Q: The target is an RNase H family protein from Lactobacillaceae, possibly a single domain of it.

Target sequence: MIKLYTDAGINTNQNIAAISYYIDDNENQYEHSENVKSESNHYLEFLALKKALEYLKDKHSNDILLIFTDSKILYDSINKNYAKSFQNILDEIMALLKDYPDYFIKEIRDKQNNHAHMLVHKQIYSKYK

Starting minibinder sequence: QNPYAPGNVDGLFEAMQRIMRRHGPTSPITLEVLRFVLDNMEPDLARELMRRVEAFRRELLAQ

The two are predicted to dock like this:
């Protein structure tokens, strides 16, 4: 069983954007963050999940996947399989999720996403420094 | 439609049946997924899913 936490953020004053993901598969933890092209904060939330699923495709598939996001638009878009402005990246995400017959997503509060949130902040800060 | 959307009791129950068959109706994995799913549902729908899951658990344990 894989627990996946994702986050994204942008420092609008410095125009520095990053995504992160944190993965707990009950044996090991993996964390990642990277700077990305500045986009809308909503798009970056989709991008964070897409990159996490691309990583998992190369390592783990066919397991139970529990996805945690603090993005309501990402959560709603996946549950509806519809995104007015983000349909193209949603389609890529849904294609990646086909490898997980048992995936589930939950909307969580920022406080519950602290690990992924701190990875984004650290990533943005490191570039600015 | 996402078959695992929190409003789709039929889809969620089918997923729980697969998980219960693969991991057992009372395994830690099964119980954690069930908690995750129920916490994400409207109360009336959560009660309906739980009723179906309990009935199916009894069927599996009677085999």
């Amino acid at each position: 069983m894989i627990k996946l936490y994702t986050d994204a953020g942008i420092n609008t004053n410095q125009n520095i954007a990053a995504i992160s993901y944190y993965i707990d598969d009950n044996e090991n933890q993996y964390e990642h963050s990277e700077n990305v092209k500045s986009e809308s904060n909503h798009y970056l939330e989709f991008l964070a999940l897409k990159k996490a699923l691309e990583y998992l495709k190369d390592k783990h598939s066919n397991d139970i996947l529990l996805i945690f996001t603090d993005s309501k638009i990402l959560y709603d878009s996946i549950n509806k399989n519809y995104a007015k402005s983000f349909q193209n990246i949603l389609d890529e995400i849904m294609a990646l999720l086909k490898d997980y017959p048992d995936y589930f997503i939950k909307e969580i509060r920022d406080k519950q996403n602290n690990h992924a949130h701190m990875l984004v902040h650290k990533q943005i800060y490191s570039k600015y420094k | 439609q996402n078959p695992y959307a929190p409003g789709n009791v039929d889809g969620l129950f089918e997923a729980m049946q697969r998980i219960m068959r693969r991991h057992g109706p009372t395994s830690p994995i099964t119980l954690e997924v069930l908690r995750f799913v129920l916490d994400n549902m409207e109360p009336d729908l959560a009660r309906e899913l739980m009723r179906r899951v309990e009935a199916f658990r009894r069927e599996l344990l009677a085999q």

A: All structures and outcomes here come from a structural model, so they are plausible predictions that no measurement has confirmed.

Q: In the binder's first helix, I19 rests against the target's I64, D102 and F104. What does I19H do?

A: Predicted binding is much weaker. H19 keeps only the contact with target I64. A polar ring probably suits this largely hydrophobic patch less well than isoleucine does.

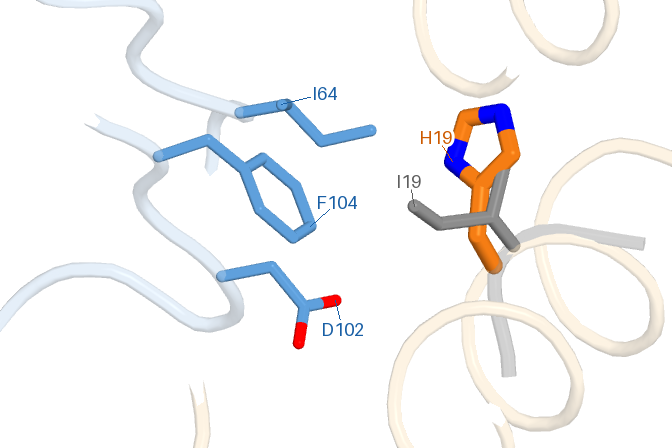
I19H beside target I64, D102 and F104, with the old side chain gray, the new one orange and target residues blue. Dashes in these pictures mark polar contacts in a single prediction; some don't hold up in repeat predictions, and the text doesn't count them.

Q: A5, in the binder's opening loop, touches target N79. How about A5S?

A: It ranks about level with the incumbent and is not kept. Serine makes the same contact, suggesting that either small side chain fits.

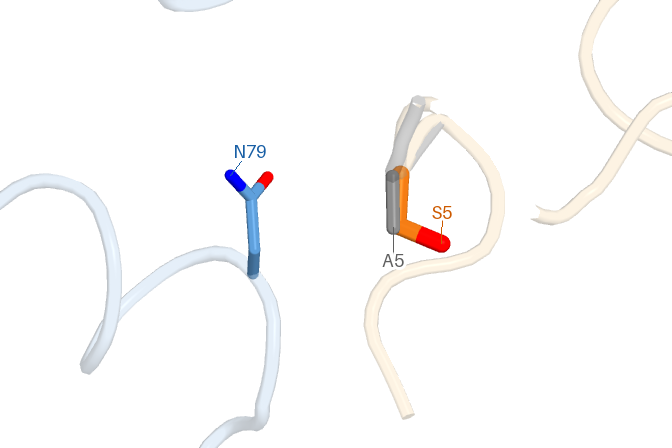
A5S beside target N79.

Q: Binder Q1 grazes target K80, A15 meets F104, E32 touches M1 and pairs with K3, and V33 meets I64 and F104. What about Q1D+A15N+E32I+V33L?

A: The design scores far below the incumbent, with no reliable placement on the target. Losing the salt bridge or crowding target F104 could be responsible, but the substitutions cannot be separated.

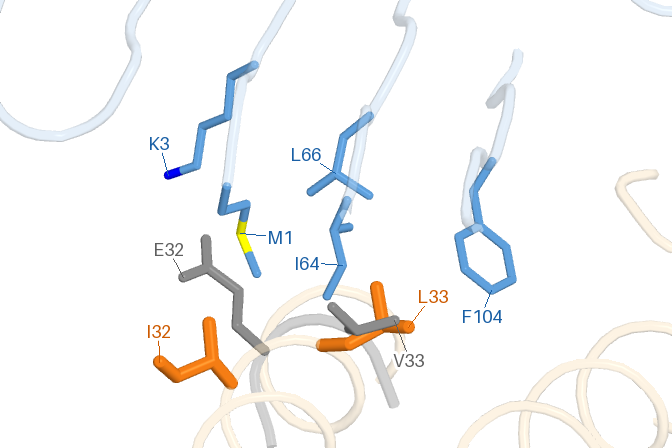
V33L and E32I near target M1, K3, I64 and F104.

Q: N40, in the binder's second helix, touches target Y75 and K106 and hydrogen-bonds to Y75 and the I105 backbone. What follows from N40T?

A: The modelled interface improves, and this becomes the incumbent. T40 retains only the contact with target K106. The contacts do not explain the gain, though they suggest asparagine's hydrogen bonds were dispensable.

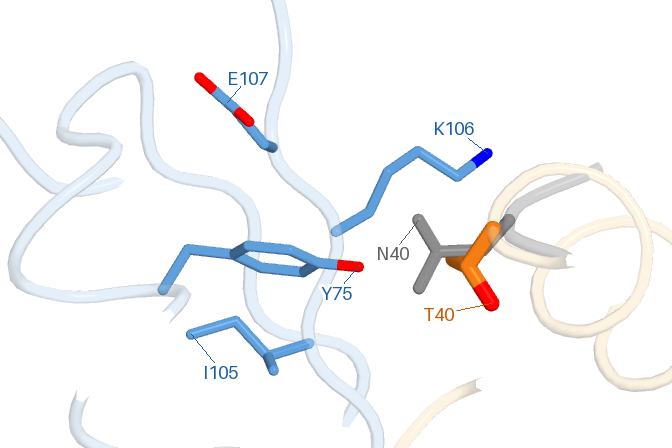
N40T near target Y75, I105 and K106.

Q: V33A shortens the second-helix residue lying against target I64 and F104. How does it fare?

A: The ranking hardly moves, so the incumbent stays. A33 gives up those contacts and just brushes target M1, implying that valine contributes little here.

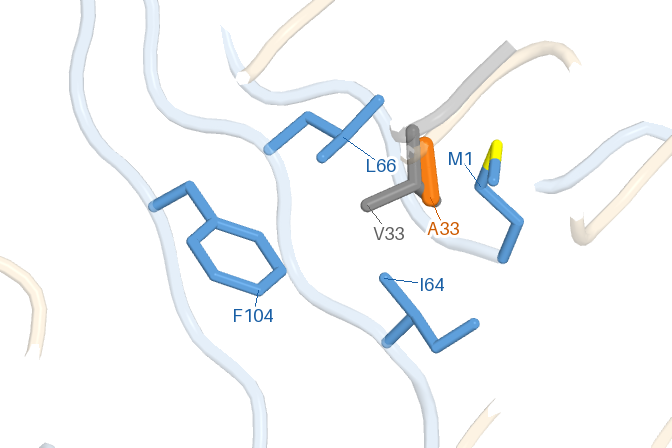
V33A near target M1, I64 and F104.

Q: Consider A5E+L12Y+R18N+R22M. Binder A5 touches target N79, L12 meets F104, R18 bonds to the P101 backbone and pairs with D102, and R22 has no steady partner.

A: It is predicted to bind far worse. E5 still meets target N79, but Y12 only skims F104, N18 has no lasting contact, and M22 just reaches D102. Looser packing along the first helix may contribute, though no substitution is isolated.

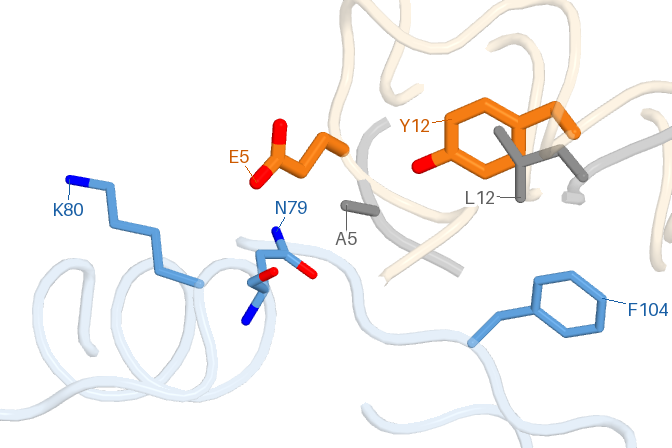
A5E and L12Y near target N79, K80 and F104.

Q: E14, in the binder's first helix, has no regular target contact. And E14A?

A: Predicted binding is essentially unchanged, and it is not adopted. Alanine also stays clear of the target, which probably explains the indifference.

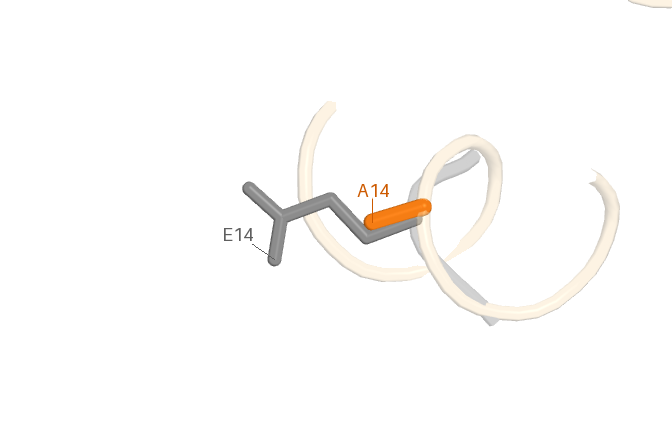
E14A, with no target residue close enough to draw.

Q: What about Y4F+A5S+V33A+R35Q? Binder Y4 lies against target P101, Y103 and F104 and hydrogen-bonds to the P101 backbone. A5 touches N79, V33 meets I64 and F104, and R35 has no stable contact.

A: This ranks better, and the whole set enters the incumbent. F4 loses the hydrogen bond but lies along target P101, D102, Y103 and F104. S5 keeps N79, A33 brushes M1, and Q35 remains unengaged. A5S and V33A were neutral alone, so a better-seated ring at position 4 is plausible, but R35Q or the combination could be responsible.

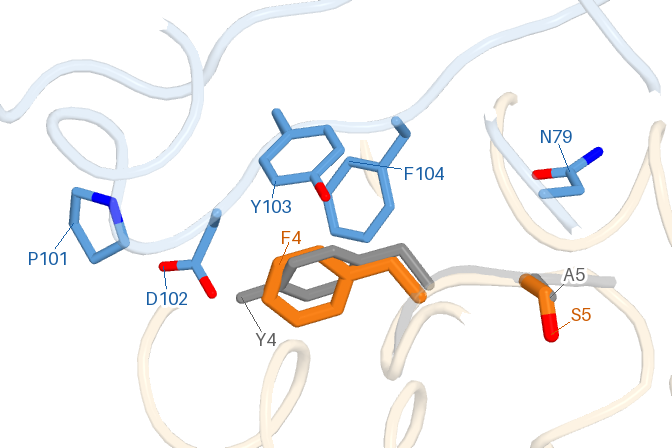
Y4F and A5S near target N79 and P101 through F104.

Q: Binder Q1 lightly touches target N79 and K80. What does Q1A change?

A: It scores on a par with the incumbent, which stays. Alanine makes the same faint contacts, so the glutamine side chain seems unimportant.

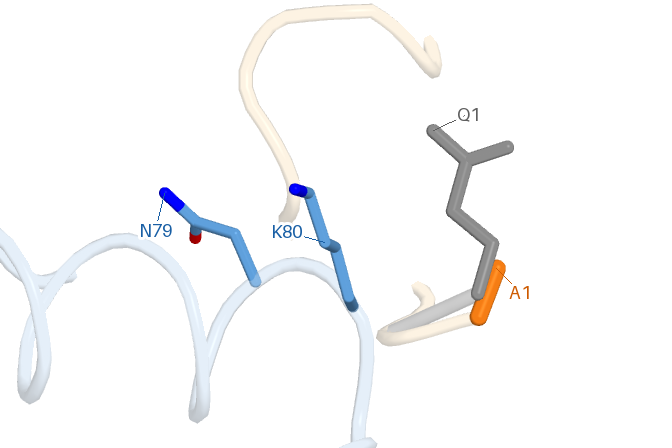
Q1A near target N79 and K80.

Q: R18Q replaces the binder arginine that pairs with target D102 and bonds to the P101 backbone. What happens?

A: Predicted binding holds roughly steady, and the incumbent is retained. Q18 only grazes those residues. Binder F4 also loses target P101, and binder R22 loses a hydrogen bond to the target's N62 backbone. These links apparently add little, perhaps because water competes for the polar groups.

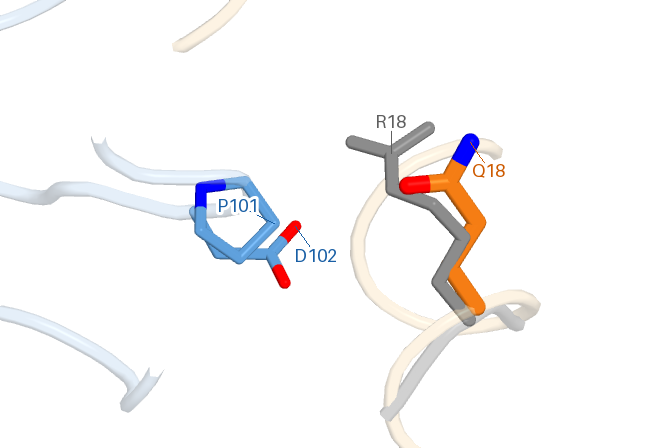
R18Q near target P101 and D102.

Q: F36, in the binder's second helix, sits against target L66, F68, F104, I105 and K106. How does F36L do?

A: The modelled interface deteriorates sharply. Leucine reaches target L66, F68 and F104 but loses I105 and K106. It probably cannot cover this strand surface as the broad, flat ring does.

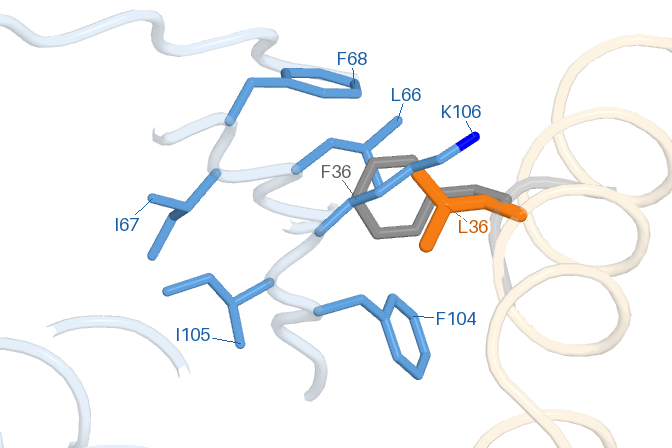
F36L among target L66, F68, F104, I105 and K106.

Q: And F36Y, which adds a hydroxyl to the ring occupying that site?

A: It ranks far worse. Y36 keeps phenylalanine's contacts and adds hydrogen bonds to the target backbone at I67, F104 and K106, so the contacts alone do not explain the drop. Burying the hydroxyl may cost more than those bonds return.

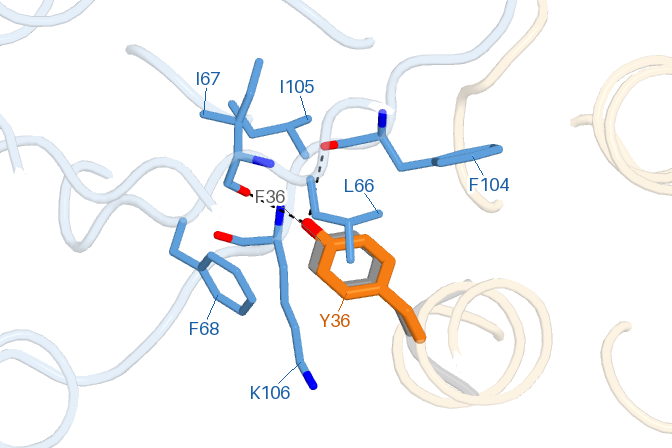
F36Y among target L66, I67, F68, F104 and K106.

Q: Take A15P+R18F+R22K+F36W. Binder A15 touches target F104, R18 bonds to P101 and D102, R22 bonds to the N62 backbone, and F36 covers the site around F68.

A: The design falls far below the incumbent, and its binding position is uncertain. Proline could distort the first helix and tryptophan could overfill the site, but neither is tested alone.

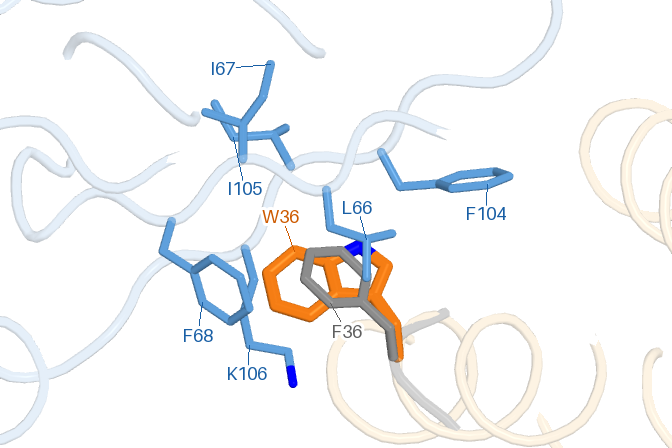
F36W laid onto the earlier design's pose, near target L66, F68 and F104.

Q: What of N2L+F4Y+E32Q+F36L? Binder N2 hydrogen-bonds to target Y103 and the I78 and N79 backbone, F4 lies along P101 through F104, E32 pairs with K3, and F36 covers the site around F68.

A: Predicted binding is far weaker, with no dependable arrangement of the complex. F36L was very costly alone and may suffice, leaving the other effects unknown.

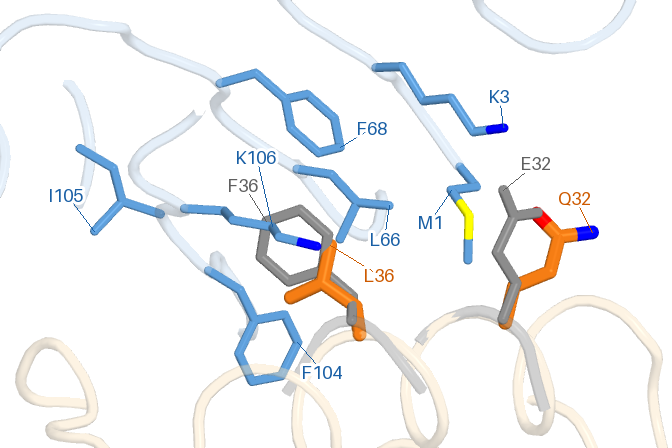
F36L and E32Q near target M1, K3, F68 and F104.

Q: Binder P6 touches target N79, R22 bonds to the N62 backbone, E32 meets M1 and K3, and A33 brushes M1. How does P6L+R22Q+E32Y+A33W fare?

A: It ranks much worse, and the model cannot place it with confidence. Adjacent bulky rings may crowd the interface while the salt bridge is lost, though the cause is unresolved.

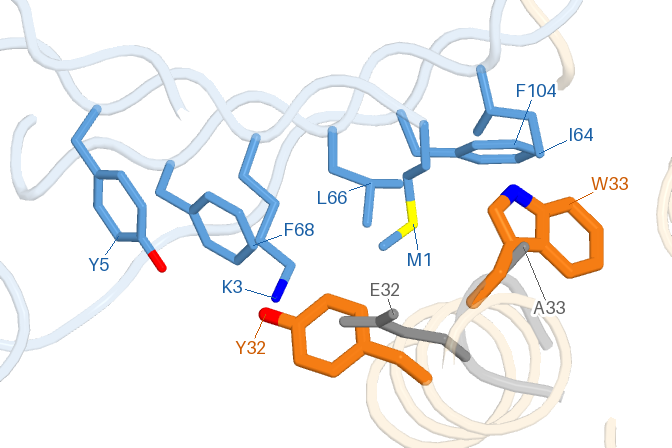
E32Y and A33W near target M1, K3, I64 and L66.

Q: What about Q1K+S5M+L12P+E32R? Binder Q1 grazes target N79 and K80, S5 touches N79, L12 meets F104, and E32 pairs with K3.

A: It is predicted to bind much worse and has no trustworthy pose. Proline may disrupt the first helix, and arginine may repel target K3, but their effects are entangled.

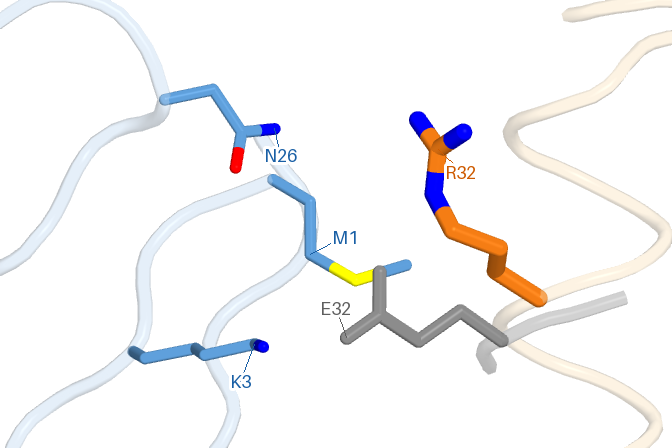
E32R near target M1, K3 and N26.

Q: In S5Q+R22H+I29W+V37W, the original binder residues contact target N79, the N62 backbone, M1 and F104, respectively. What is the result?

A: The design scores well below the incumbent, and how it would dock is unclear. Tryptophans replacing compact side chains might push the second helix away, although no substitution can be singled out.

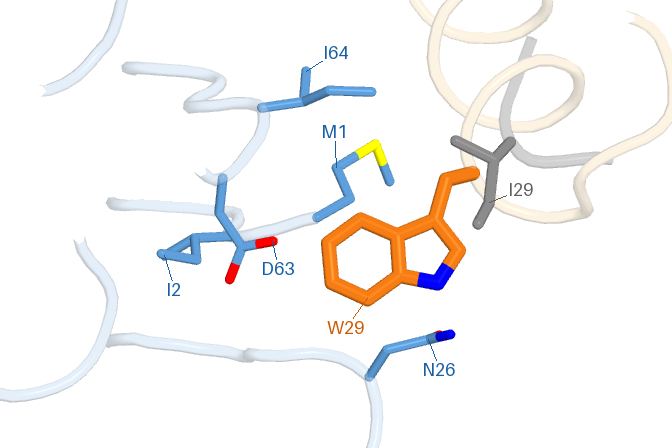
I29W near target M1, I2, D63 and I64.

Q: And Q1D+F4E+P6L+L12W? Binder Q1 grazes target N79 and K80, F4 lies along P101 through F104, P6 touches N79, and L12 meets F104.

A: It ranks far worse, without a convincing placement. Glutamate trades a ring for negative charge near target D102, and tryptophan may crowd F104. Either is only a possible cause.

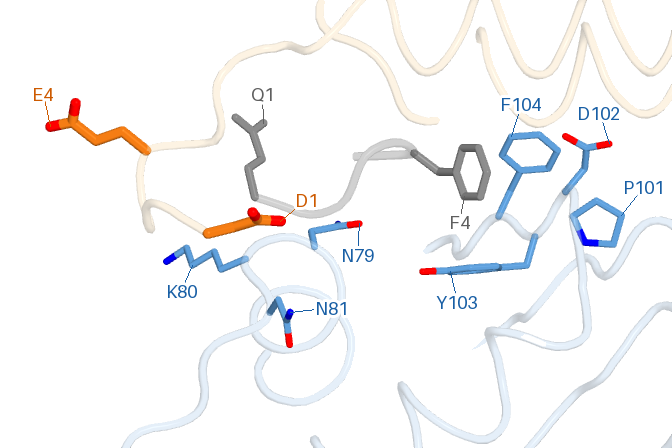
F4E and Q1D laid onto the earlier design's pose, near target N79, K80 and P101 through F104.

Q: Which design is best overall?

A: The one carrying Y4F+A5S+V33A+R35Q+N40T. It is predicted to bind far better than the start, with a confidently modelled interface.

Its sequence: QNPFSPGNVDGLFEAMQRIMRRHGPTSPITLEALQFVLDTMEPDLARELMRRVEAFRRELLAQ

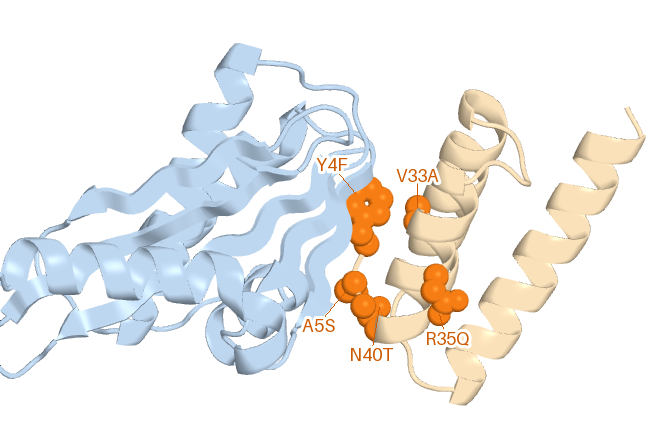
The final complex, target pale blue and binder pale orange, with side chains that differ from the start as orange spheres.

Q: What does this target want from a binder?

A: The predictions favor hydrophobic coverage of the target's strands around I64, L66, F68 and F104. The clearest preferences in the binder are phenylalanine at 36, over leucine or tyrosine, and isoleucine at 19, over histidine. Binder F4, L12, A15 and V37 also gather around target F104, and threonine is preferred to asparagine at binder position 40.

Around that core, binder N2 hydrogen-bonds near target N79, while E32 and D39 pair with target K3 and K106, though their individual value is untested. Binder positions 1, 5, 14 and 33 tolerate small side chains, and 18 tolerates glutamine.

The predictions argue against polar groups at 19 or 36 and, less certainly, against helix prolines or bulky replacements at the interface. Extra hydrogen bonds are no guarantee of stronger predicted binding.